The nanobody in this example covers a mostly stranded face of a DUF2218 domain-containing protein from Hyphomicrobiales, where oily patches sit among charged and polar side chains. Every structure described here is computed, not measured, and so is every effect on binding: whether any of these designs binds in reality is unknown.

Target sequence: MAIQSRTLIQTDHASKYLQQLAKHWSHKLADLTFDETTAHIPFRQGVILDMFANKDALEVQFITTDEDDALKMEGVFDRHLERFAFRETLHIDWHRKTLA

Starting nanobody: QVQLQESGGGLVQAGGSLRLSCAASAANFDLYLVGWYRQAPGKERAAAAAALFGFFGIAADSVKGRFTISRDNAKNTVYLQMNSLKPEDTAVYYCAARFIFGSGRYYWGQGTQVTVSS

Predicted complex (target, then binder):
């Protein structure tokens, strides 16, 4: 069983936040890859963050193994993004779906 | 691996409707996320494109209530229904896909032009 958490965050600074987040986690994670538009961040088995930055939005997907982990990782993401996005207020609205 | 082809673009009057199609060549297409993006004529799509429906299925505020996305996995096709079109919707429209799991490889179509006349 896998849980998909998704959000689209309206911002003109999507690439900046994507790179700040990925660089922050790159100090701990060996298999992390990113560039100015995409990030693939495997935190651990079954827990994976993917981001895509476009002109006006940061798109985010978490894959997790259960709902408790989904809630935890959504919170981790929110706290880290809010720290980097100190010059603006971002609206983060997560949508969750169980994958077969 | 995955090839995408948009179709259905063209000239339409303001207030009109248009339906775009994105045909995909992919095994297990139901495991691919598909998004729709647009870009003003003459611009590259990548970071300069604006999201309409992101890869993860979330609509951008600019199109809520006017555009809808739908999908027919039997035909390996995703659709963008555009209603109440405005001149500012004039753009090249791209579909894009990625596998829901894995390394994040992203596939883009060549785009289809939509022109909305006033």

Residue numbers run sequentially along each chain as shown, not by an antibody scheme.

On the target, F52 offers a flat aromatic surface, with A53 and A57 nearby. D50 and E59 bring negative charge, R6 positive charge, and L99 and I63 a further greasy patch. The starting binder meets this face mainly with two of its loops. From CDR2, F55 packs on F52, F56 reaches R6, E59, V60 and Q61, and I58 lies on R6, T7, L8 and H95. From CDR3, R98 forms a salt bridge with D50, while I100 and F101 rest on L99. This is the first working design; each later one is compared with the best so far.

## Design 1: I58V/G102D/S103Y

I58V trims a CDR2 side chain, while G102D and S103Y alter the tip of CDR3. Against the working design, I58V/G102D/S103Y is predicted to be weaker. V58 keeps all of I58's contacts with R6, T7, L8 and H95, and Y103 now packs on H40, which S103 only grazed. D102, however, has no lasting contact, and R98 no longer packs on D50. A plausible reason is that a new negative charge suits a loop facing the target's D50 poorly, though the three mutations cannot be separated. The starting design stays in place.

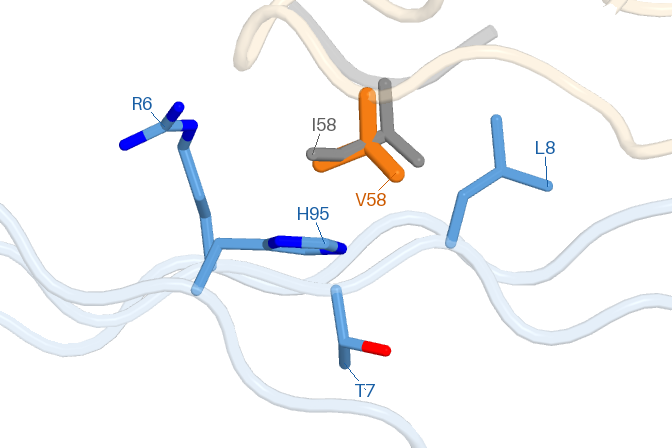
The I58V mutation beside target residues R6, T7, L8 and H95, with the old side chain in gray, the new one in orange and the target in blue. Dashes in these pictures mark polar contacts in a single prediction; some don't hold up in repeat predictions, and the text doesn't count them.

## Design 2: G54N/G57A/I100R

G54N and G57A add side chains to two CDR2 glycines, and I100R places a charge in CDR3. With G54N/G57A/I100R in place, the binder is predicted to bind the target far worse. In the working design, G54 lies close to L8 and E59, G57 has no steady contact, and I100 packs on L99 while its backbone hydrogen-bonds to Q61. The model finds no placement for the variant that can be trusted, so its new contacts cannot be read. Arginine's charge is probably a poor match for greasy L99, but the glycine changes may matter as much. The working design is unchanged.

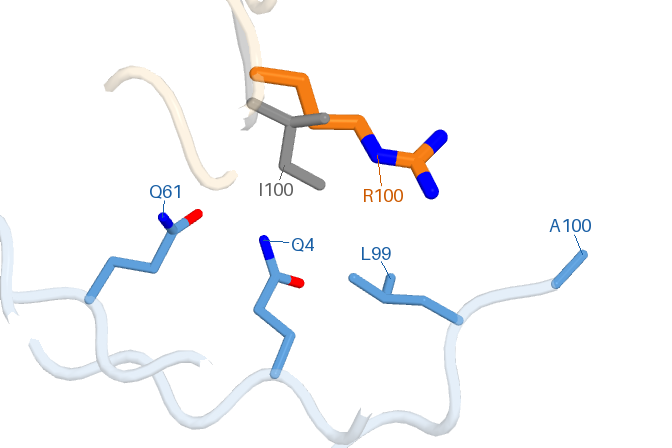
The I100R mutation near target residues Q4, Q61, L99 and A100.

## Design 3: G54D/F56Y/S103Q

This mutant carries G54D and F56Y in CDR2 and S103Q in CDR3; its predicted classification is strongly affinity-reducing. Before the change, F56 packs on R6, E59, V60 and Q61, and its backbone hydrogen-bonds to R6. G54 sits near L8 and E59, and S103 grazes H40. Afterwards the predicted complex is too uncertain to interpret. Aspartate near the target's E59 would set two negative charges close together, a likely but unproven contributor, since all three mutations arrive at once. The starting design remains the reference.

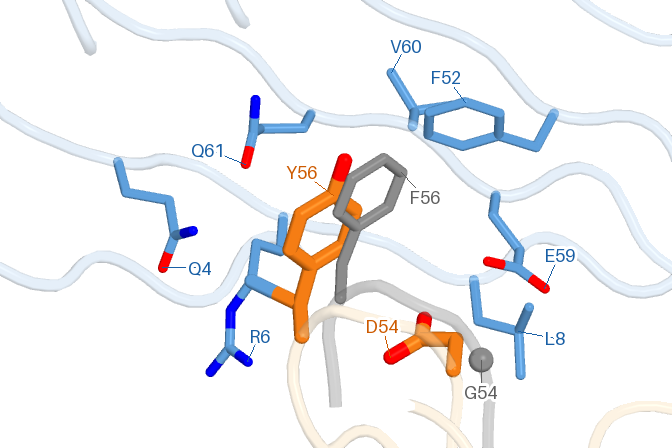
The G54D and F56Y mutations near target residues Q4, R6, L8, F52, E59, V60 and Q61.

## Design 4: I58G

I58G removes a whole side chain from CDR2. Against the working design, I58G is predicted to be far stronger. I58 packs on R6, T7, L8 and H95; G58 merely grazes R6 and L8. Neighboring F56 gives up its packing and backbone hydrogen bond with R6 but gains packing on D50 and M51. Contacts are lost as well as gained, so a simple tally does not explain the result. Perhaps the small glycine relieves crowding and lets the loop settle differently. As the only mutation, I58G earns the credit, and it is carried forward.

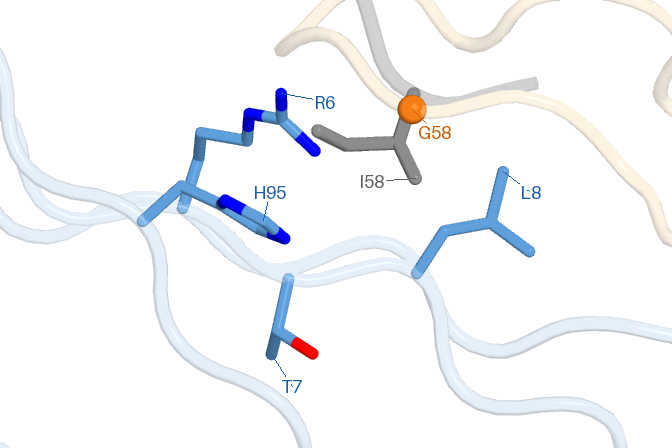
The I58G mutation beside target residues R6, T7, L8 and H95.

## Design 5: G54L/I100V/Y106L

G54L adds a greasy side chain to CDR2, while I100V and Y106L trim two CDR3 residues. With G54L/I100V/Y106L in place, the binder is predicted to bind the target better. L54 packs on F52, A53, N54, A57 and E59, where G54 touched only L8 and E59, and lightly. V100 keeps both the packing on L99 and the backbone hydrogen bond to Q61. L106 only skims T38 and F52, on which Y106 packed, and framework Y37 loses its contacts with F52 and E59 as the binder shifts. Leucine's new oily contact with F52 and the alanines is the likeliest gain, though the mutations are not tested apart. All three join the working design.

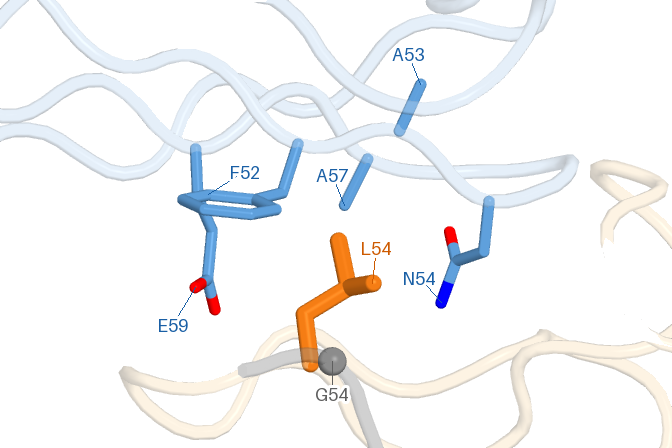
The G54L mutation near target residues F52, A53, N54, A57 and E59, with the old binder laid onto the new pose.

## Design 6: L52I/F56P/A59W

This mutant combines three CDR2 changes, L52I, F56P and A59W; its predicted classification is strongly affinity-reducing. In the working design, F56 packs on R6, E59 and Q61, and its backbone hydrogen-bonds to E59. L52 lightly meets N54, and A59 lies near N54 and D56. No dependable arrangement emerges for the variant. Proline lacks the backbone hydrogen that most residues can donate, and it stiffens the chain, so F56P may disturb this loop; L52I and A59W remain possible causes too. None of the three is kept.

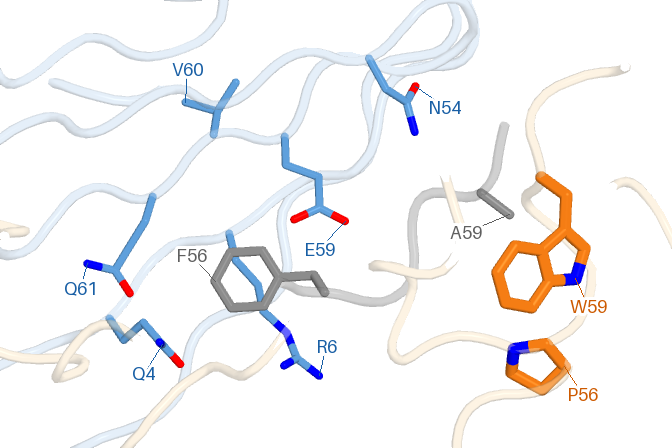
The F56P and A59W mutations near target residues Q4, R6, N54, E59, V60 and Q61, with the variant laid onto the earlier design's pose.

## Design 7: F55Q

F55Q replaces a CDR2 aromatic with a polar side chain. Against the working design, F55Q is predicted to be far weaker. F55 packs on the target's F52, and its backbone hydrogen-bonds to E59. With Q55, the modelled complex loses its definition, and neither contact can be counted on. Glutamine is polar and has no aromatic ring, so it is probably a poor partner for F52. Because nothing else changes, the predicted loss belongs to this mutation alone. F55 stays.

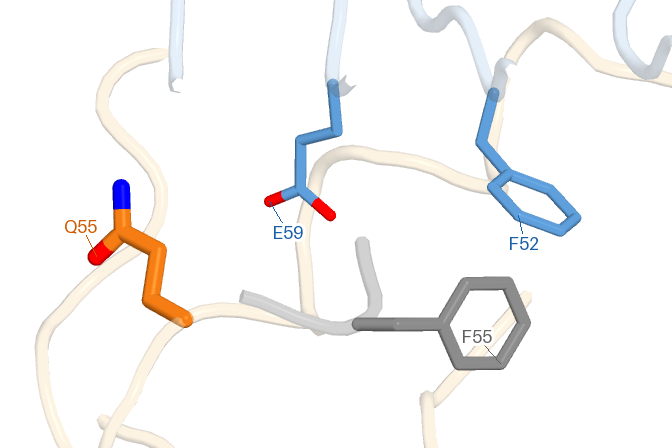
The F55Q mutation beside target residues F52 and E59, with the variant laid onto the earlier design's pose.

## Design 8: L54I

L54I exchanges one greasy CDR2 residue for another of the same size. With L54I in place, the binder is predicted to bind the target far worse. L54 packs on F52, A53, N54, A57 and E59, but I54 makes only slight contact with E59. Nearby, A46, A48 and A49 lose contacts with T37, N54 and K55, while G102 gains a backbone hydrogen bond to H40. Leucine and isoleucine are equally oily, so the difference presumably lies in shape: isoleucine branches nearer the backbone. The working design keeps L54.

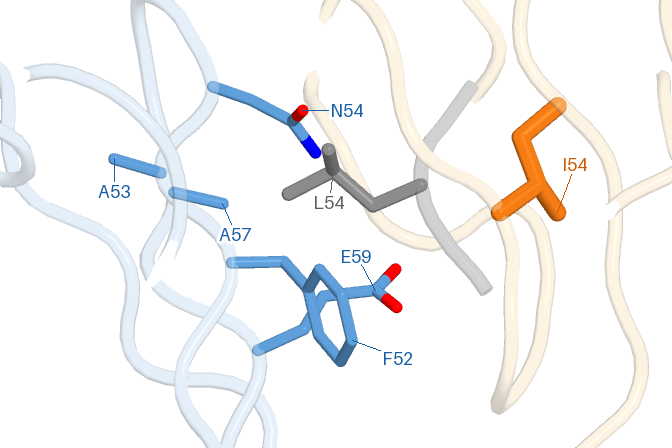
The L54I mutation near target residues F52, A53, N54, A57 and E59.

## Design 9: A51T/F56Q/S103L

This mutant carries A51T and F56Q in CDR2 and S103L in CDR3; its predicted classification is strongly affinity-reducing. A51 packs on N54 and hydrogen-bonds to it through its backbone. F56 packs on R6, E59 and Q61, with a backbone hydrogen bond to E59, and S103's backbone hydrogen-bonds to H40. The variant's predicted placement is not firm enough to show what survives. Losing the broad aromatic surface of F56 is one plausible cause, but the mutations cannot be told apart. The working design stands.

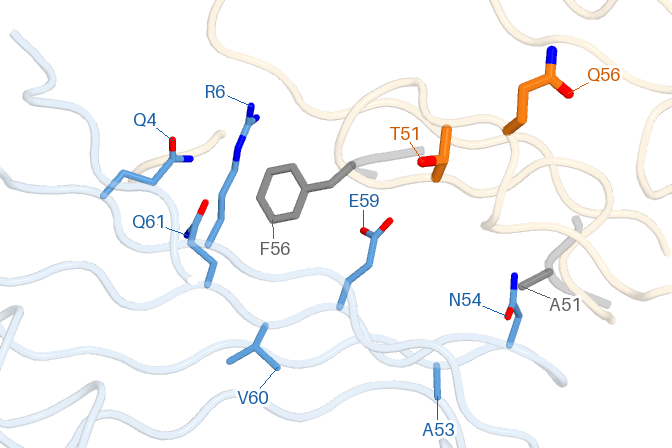
The A51T and F56Q mutations near target residues Q4, R6, A53, N54, E59, V60 and Q61, with the variant laid onto the earlier design's pose.

## Design 10: L52V/R98V/G102Y

L52V shortens a CDR2 side chain; R98V and G102Y change CDR3. Against the working design, L52V/R98V/G102Y is predicted to be far weaker. R98 packs on D50 and F52 and forms a salt bridge with D50, while L52 and G102 only brush N54 and H40. No reliable pose is available for the variant. Valine can neither pair with D50's charge nor hydrogen-bond to it through its side chain, which may account for part of the loss. R98 and its companions are retained.

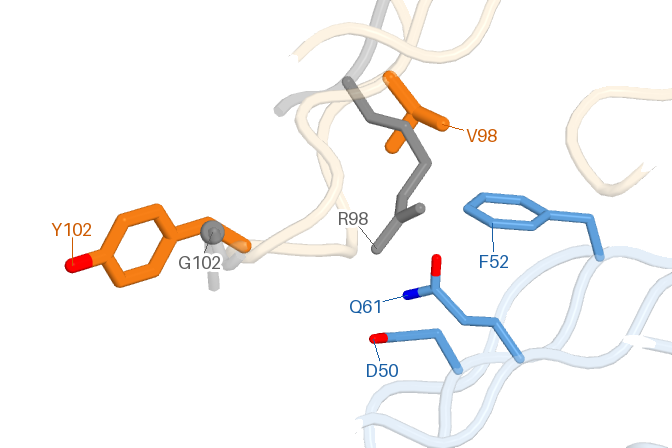
The R98V and G102Y mutations near target residues D50, F52 and Q61.

## Design 11: L52I/R98Y/F101L

L52I reshapes a CDR2 side chain, and R98Y and F101L alter CDR3. With L52I/R98Y/F101L in place, the binder is predicted to bind the target better. Y98 trades the salt bridge with D50 for a hydrogen bond and still packs on D50 and F52. L101 keeps I63 but gives up A2 and L99, and I52 grazes N54 just as L52 did. A49 and A51 also lose some packing. Tyrosine can offer both an aromatic face to F52 and a polar group to D50, a likely advantage, though the set is tested only together. All three mutations are carried forward.

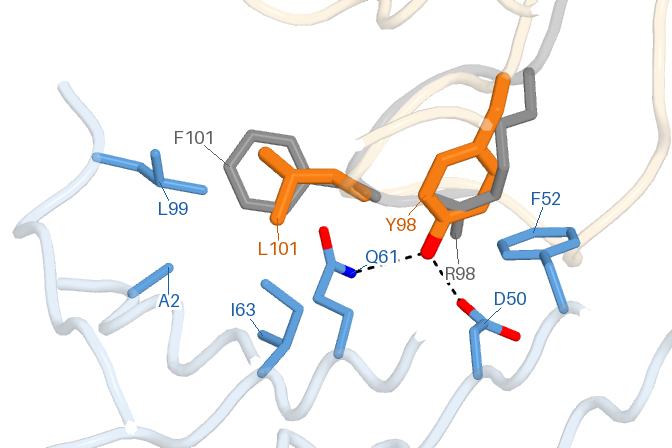
The R98Y and F101L mutations near target residues A2, D50, F52, Q61, I63 and L99.

## Design 12: I52L/L54F/Y98R

This mutant restores the earlier residues at two positions, with I52L and Y98R, and adds L54F; its predicted classification is strongly affinity-reducing. L54 packs on F52, A53, N54, A57 and E59, Y98 holds D50 and F52, and I52 lightly touches N54. With the three mutations, the model no longer commits to one complex. Phenylalanine is greasy but larger than leucine, so it may not fit the space L54 fills. The restored residues could contribute too. The working design keeps I52, L54 and Y98.

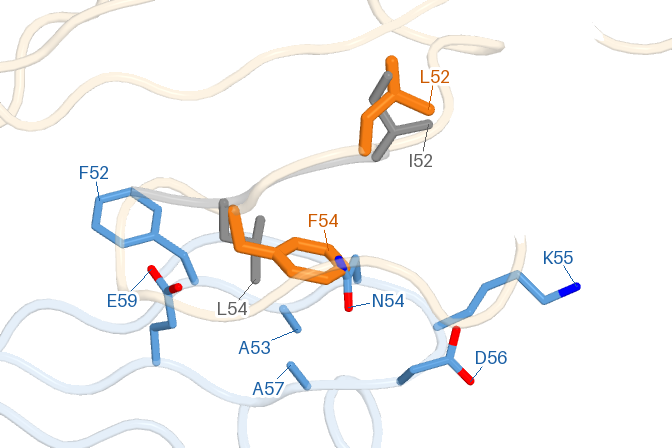
The I52L and L54F mutations near target residues F52, A53, N54, K55, D56, A57 and E59, with the variant laid onto the earlier design's pose.

## Design 13: G102Q

G102Q puts a long polar side chain near the tip of CDR3. Against the working design, G102Q is predicted to be far weaker. G102 lies lightly against H40; Q102 keeps no steady contact with the target, and neighboring L101 loses its packing on I63. The added bulk may push this part of the loop out of place. With no other mutation present, the predicted loss can be assigned to G102Q, and glycine stays.

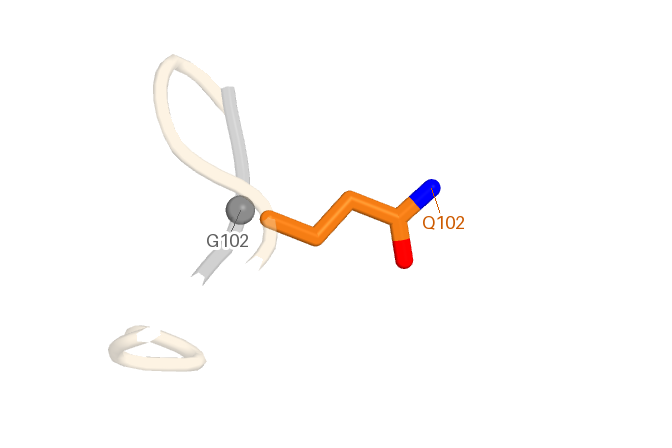
The G102Q mutation in CDR3, with no target residue close enough to be drawn.

## Design 14: F55W/F56Q/L101A

F55W and F56Q alter the paired aromatics of CDR2, and L101A shrinks a CDR3 side chain. With F55W/F56Q/L101A in place, the binder is predicted to bind the target far worse. It adopts a different pose: W55 packs on Q61 instead of F52, Q56 skims L99 instead of packing on R6, E59 and Q61, and A101 swaps packing on I63 for a backbone hydrogen bond to Q45. Less greasy surface at positions 56 and 101 may weaken the original grip, but no single mutation can be blamed. The working design is retained.

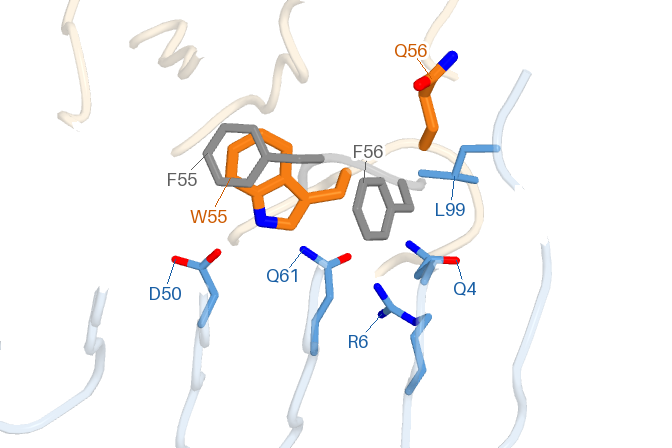
The F55W and F56Q mutations near target residues Q4, R6, D50, Q61 and L99, with the old binder laid onto the new pose.

## Design 15: G102S

This mutant carries G102S alone, adding a small polar side chain in CDR3; its predicted classification is affinity-reducing. S102 brushes H40 much as G102 does, and no other contact change stands out. The contacts therefore do not explain the drop. Glycine's unusual backbone freedom may be useful here, but that is only a guess. G102 remains.

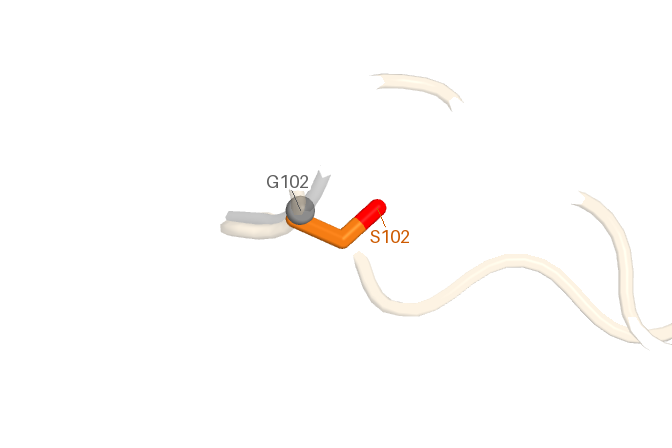
The G102S mutation in CDR3, with no target residue close enough to be drawn.

## Design 16: I52L/F55D/G104P

I52L and F55D change CDR2, while G104P stiffens CDR3. Against the working design, I52L/F55D/G104P is predicted to be far weaker. P104 gains packing on T38, H40, D50 and F52, and L33 gains packing on Q4 and R6. Yet D55 has no steady contact where F55 packed on F52 and hydrogen-bonded through its backbone to E59, and L54 loses F52 and A53 as the binder shifts. A charged aspartate is a poor substitute for an aromatic ring against F52, which may outweigh the gains. None of the mutations is adopted.

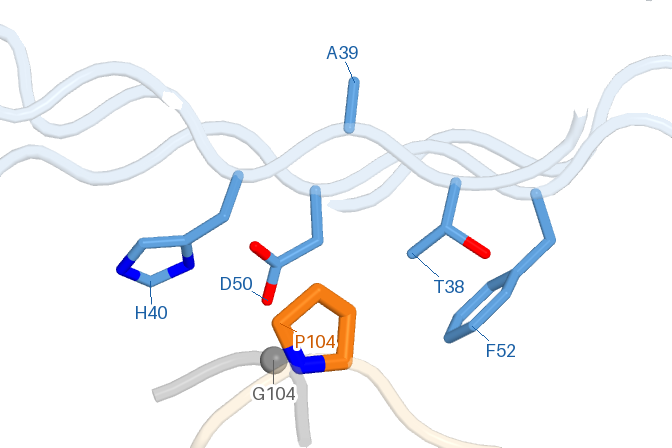
The G104P mutation near target residues T38, A39, H40, D50 and F52.

## Design 17: I52L/F56S/Y98E

I52L and F56S alter CDR2, and Y98E places a negative charge in CDR3. With I52L/F56S/Y98E in place, the binder is predicted to bind the target far worse. Before the change, Y98 hydrogen-bonds to D50 and packs on D50 and F52, while F56 covers R6, E59 and Q61. The variant yields no pose worth reading in detail. Glutamate opposite D50 would probably be repelled, though F56S also strips away an aromatic ring and the effects are not separated. The working design is unchanged.

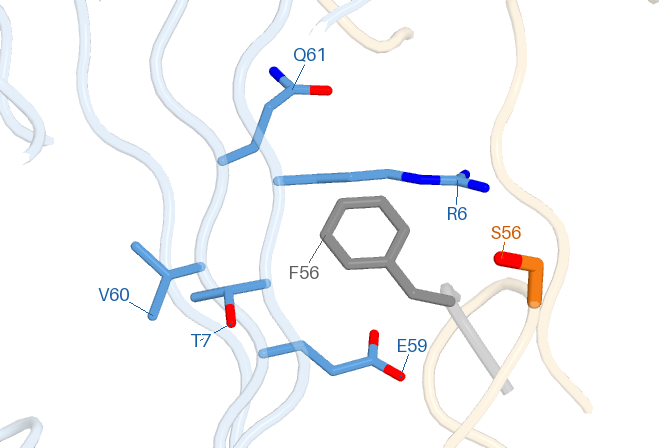
The F56S mutation near target residues R6, T7, E59, V60 and Q61, with the variant laid onto the earlier design's pose.

## Design 18: L54Q/Y98R/L101F

This mutant combines L54Q in CDR2 with Y98R and L101F in CDR3; its predicted classification is strongly affinity-reducing. R98 forms a salt bridge with D50, and F101 packs on A2, G46, I63, T64 and T65. But Q54 keeps only F52 of L54's contacts, and in the shifted pose F55 loses both F52 and its backbone hydrogen bond to E59. Polar glutamine is probably less at home than leucine beside F52 and the alanines, although the mutations act together. The working design stays as it was.

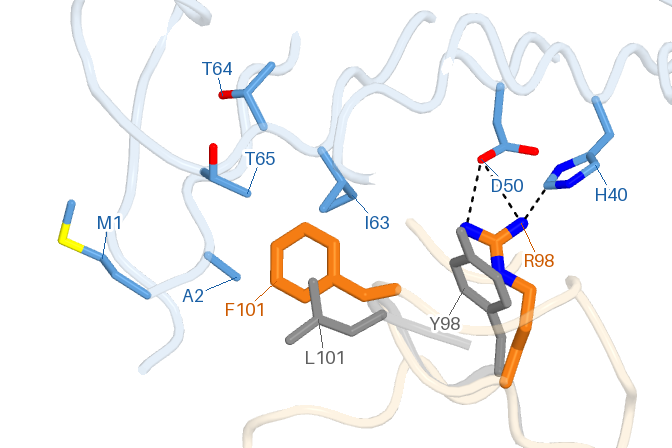
The Y98R and L101F mutations near target residues M1, A2, H40, D50, I63, T64 and T65, with the old binder laid onto the new pose.

## The best design

The best design overall is the one reached with L52I/R98Y/F101L. Relative to the start it carries L52I/G54L/I58G/R98Y/I100V/F101L/Y106L, and it is predicted to bind far more strongly.

Final nanobody: QVQLQESGGGLVQAGGSLRLSCAASAANFDLYLVGWYRQAPGKERAAAAAAIFLFFGGAADSVKGRFTISRDNAKNTVYLQMNSLKPEDTAVYYCAAYFVLGSGRLYWGQGTQVTVSS

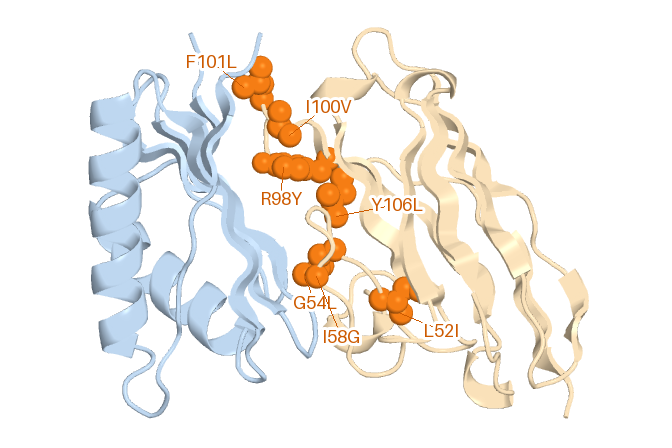
The whole final complex, with the target in pale blue, the binder in pale orange and the side chains that differ from the start shown as orange spheres.

## What this target wants from a binder

The predictions favor a CDR2 that presents greasy side chains to F52 and its surroundings. Position 55 wants phenylalanine: glutamine fails alone, and tryptophan and aspartate fail in combinations. Position 54 favors leucine specifically. Isoleucine fails alone, while asparagine, aspartate, phenylalanine and glutamine all appear in losing sets. Phenylalanine at 56 also looks valuable, since every set that replaces it does far worse, but no variant isolates it. Position 58 favors glycine over isoleucine, the clearest single gain, even though it gives up contacts.

In CDR3, position 98 needs a side chain that can satisfy D50 while lying against F52. Tyrosine appears to do this best; arginine serves in earlier working designs, but returning to it coincides with losses, as do valine and glutamate. Position 100 accepts valine or isoleucine, and arginine there is doubtful. Position 101 seems to suit leucine, with alanine and phenylalanine less favored, again only in combination. Position 102 should stay glycine: both serine and glutamine lower predicted binding on their own.

What to avoid, then, is polar or charged substitution against F52, negative charge facing D50 or E59, and added side chains at 102. A new contact is no guarantee of a gain, because several losing designs acquire some. One weak spot remains untested: the binder's D61 sits close to the target's D12 and D56, all negatively charged.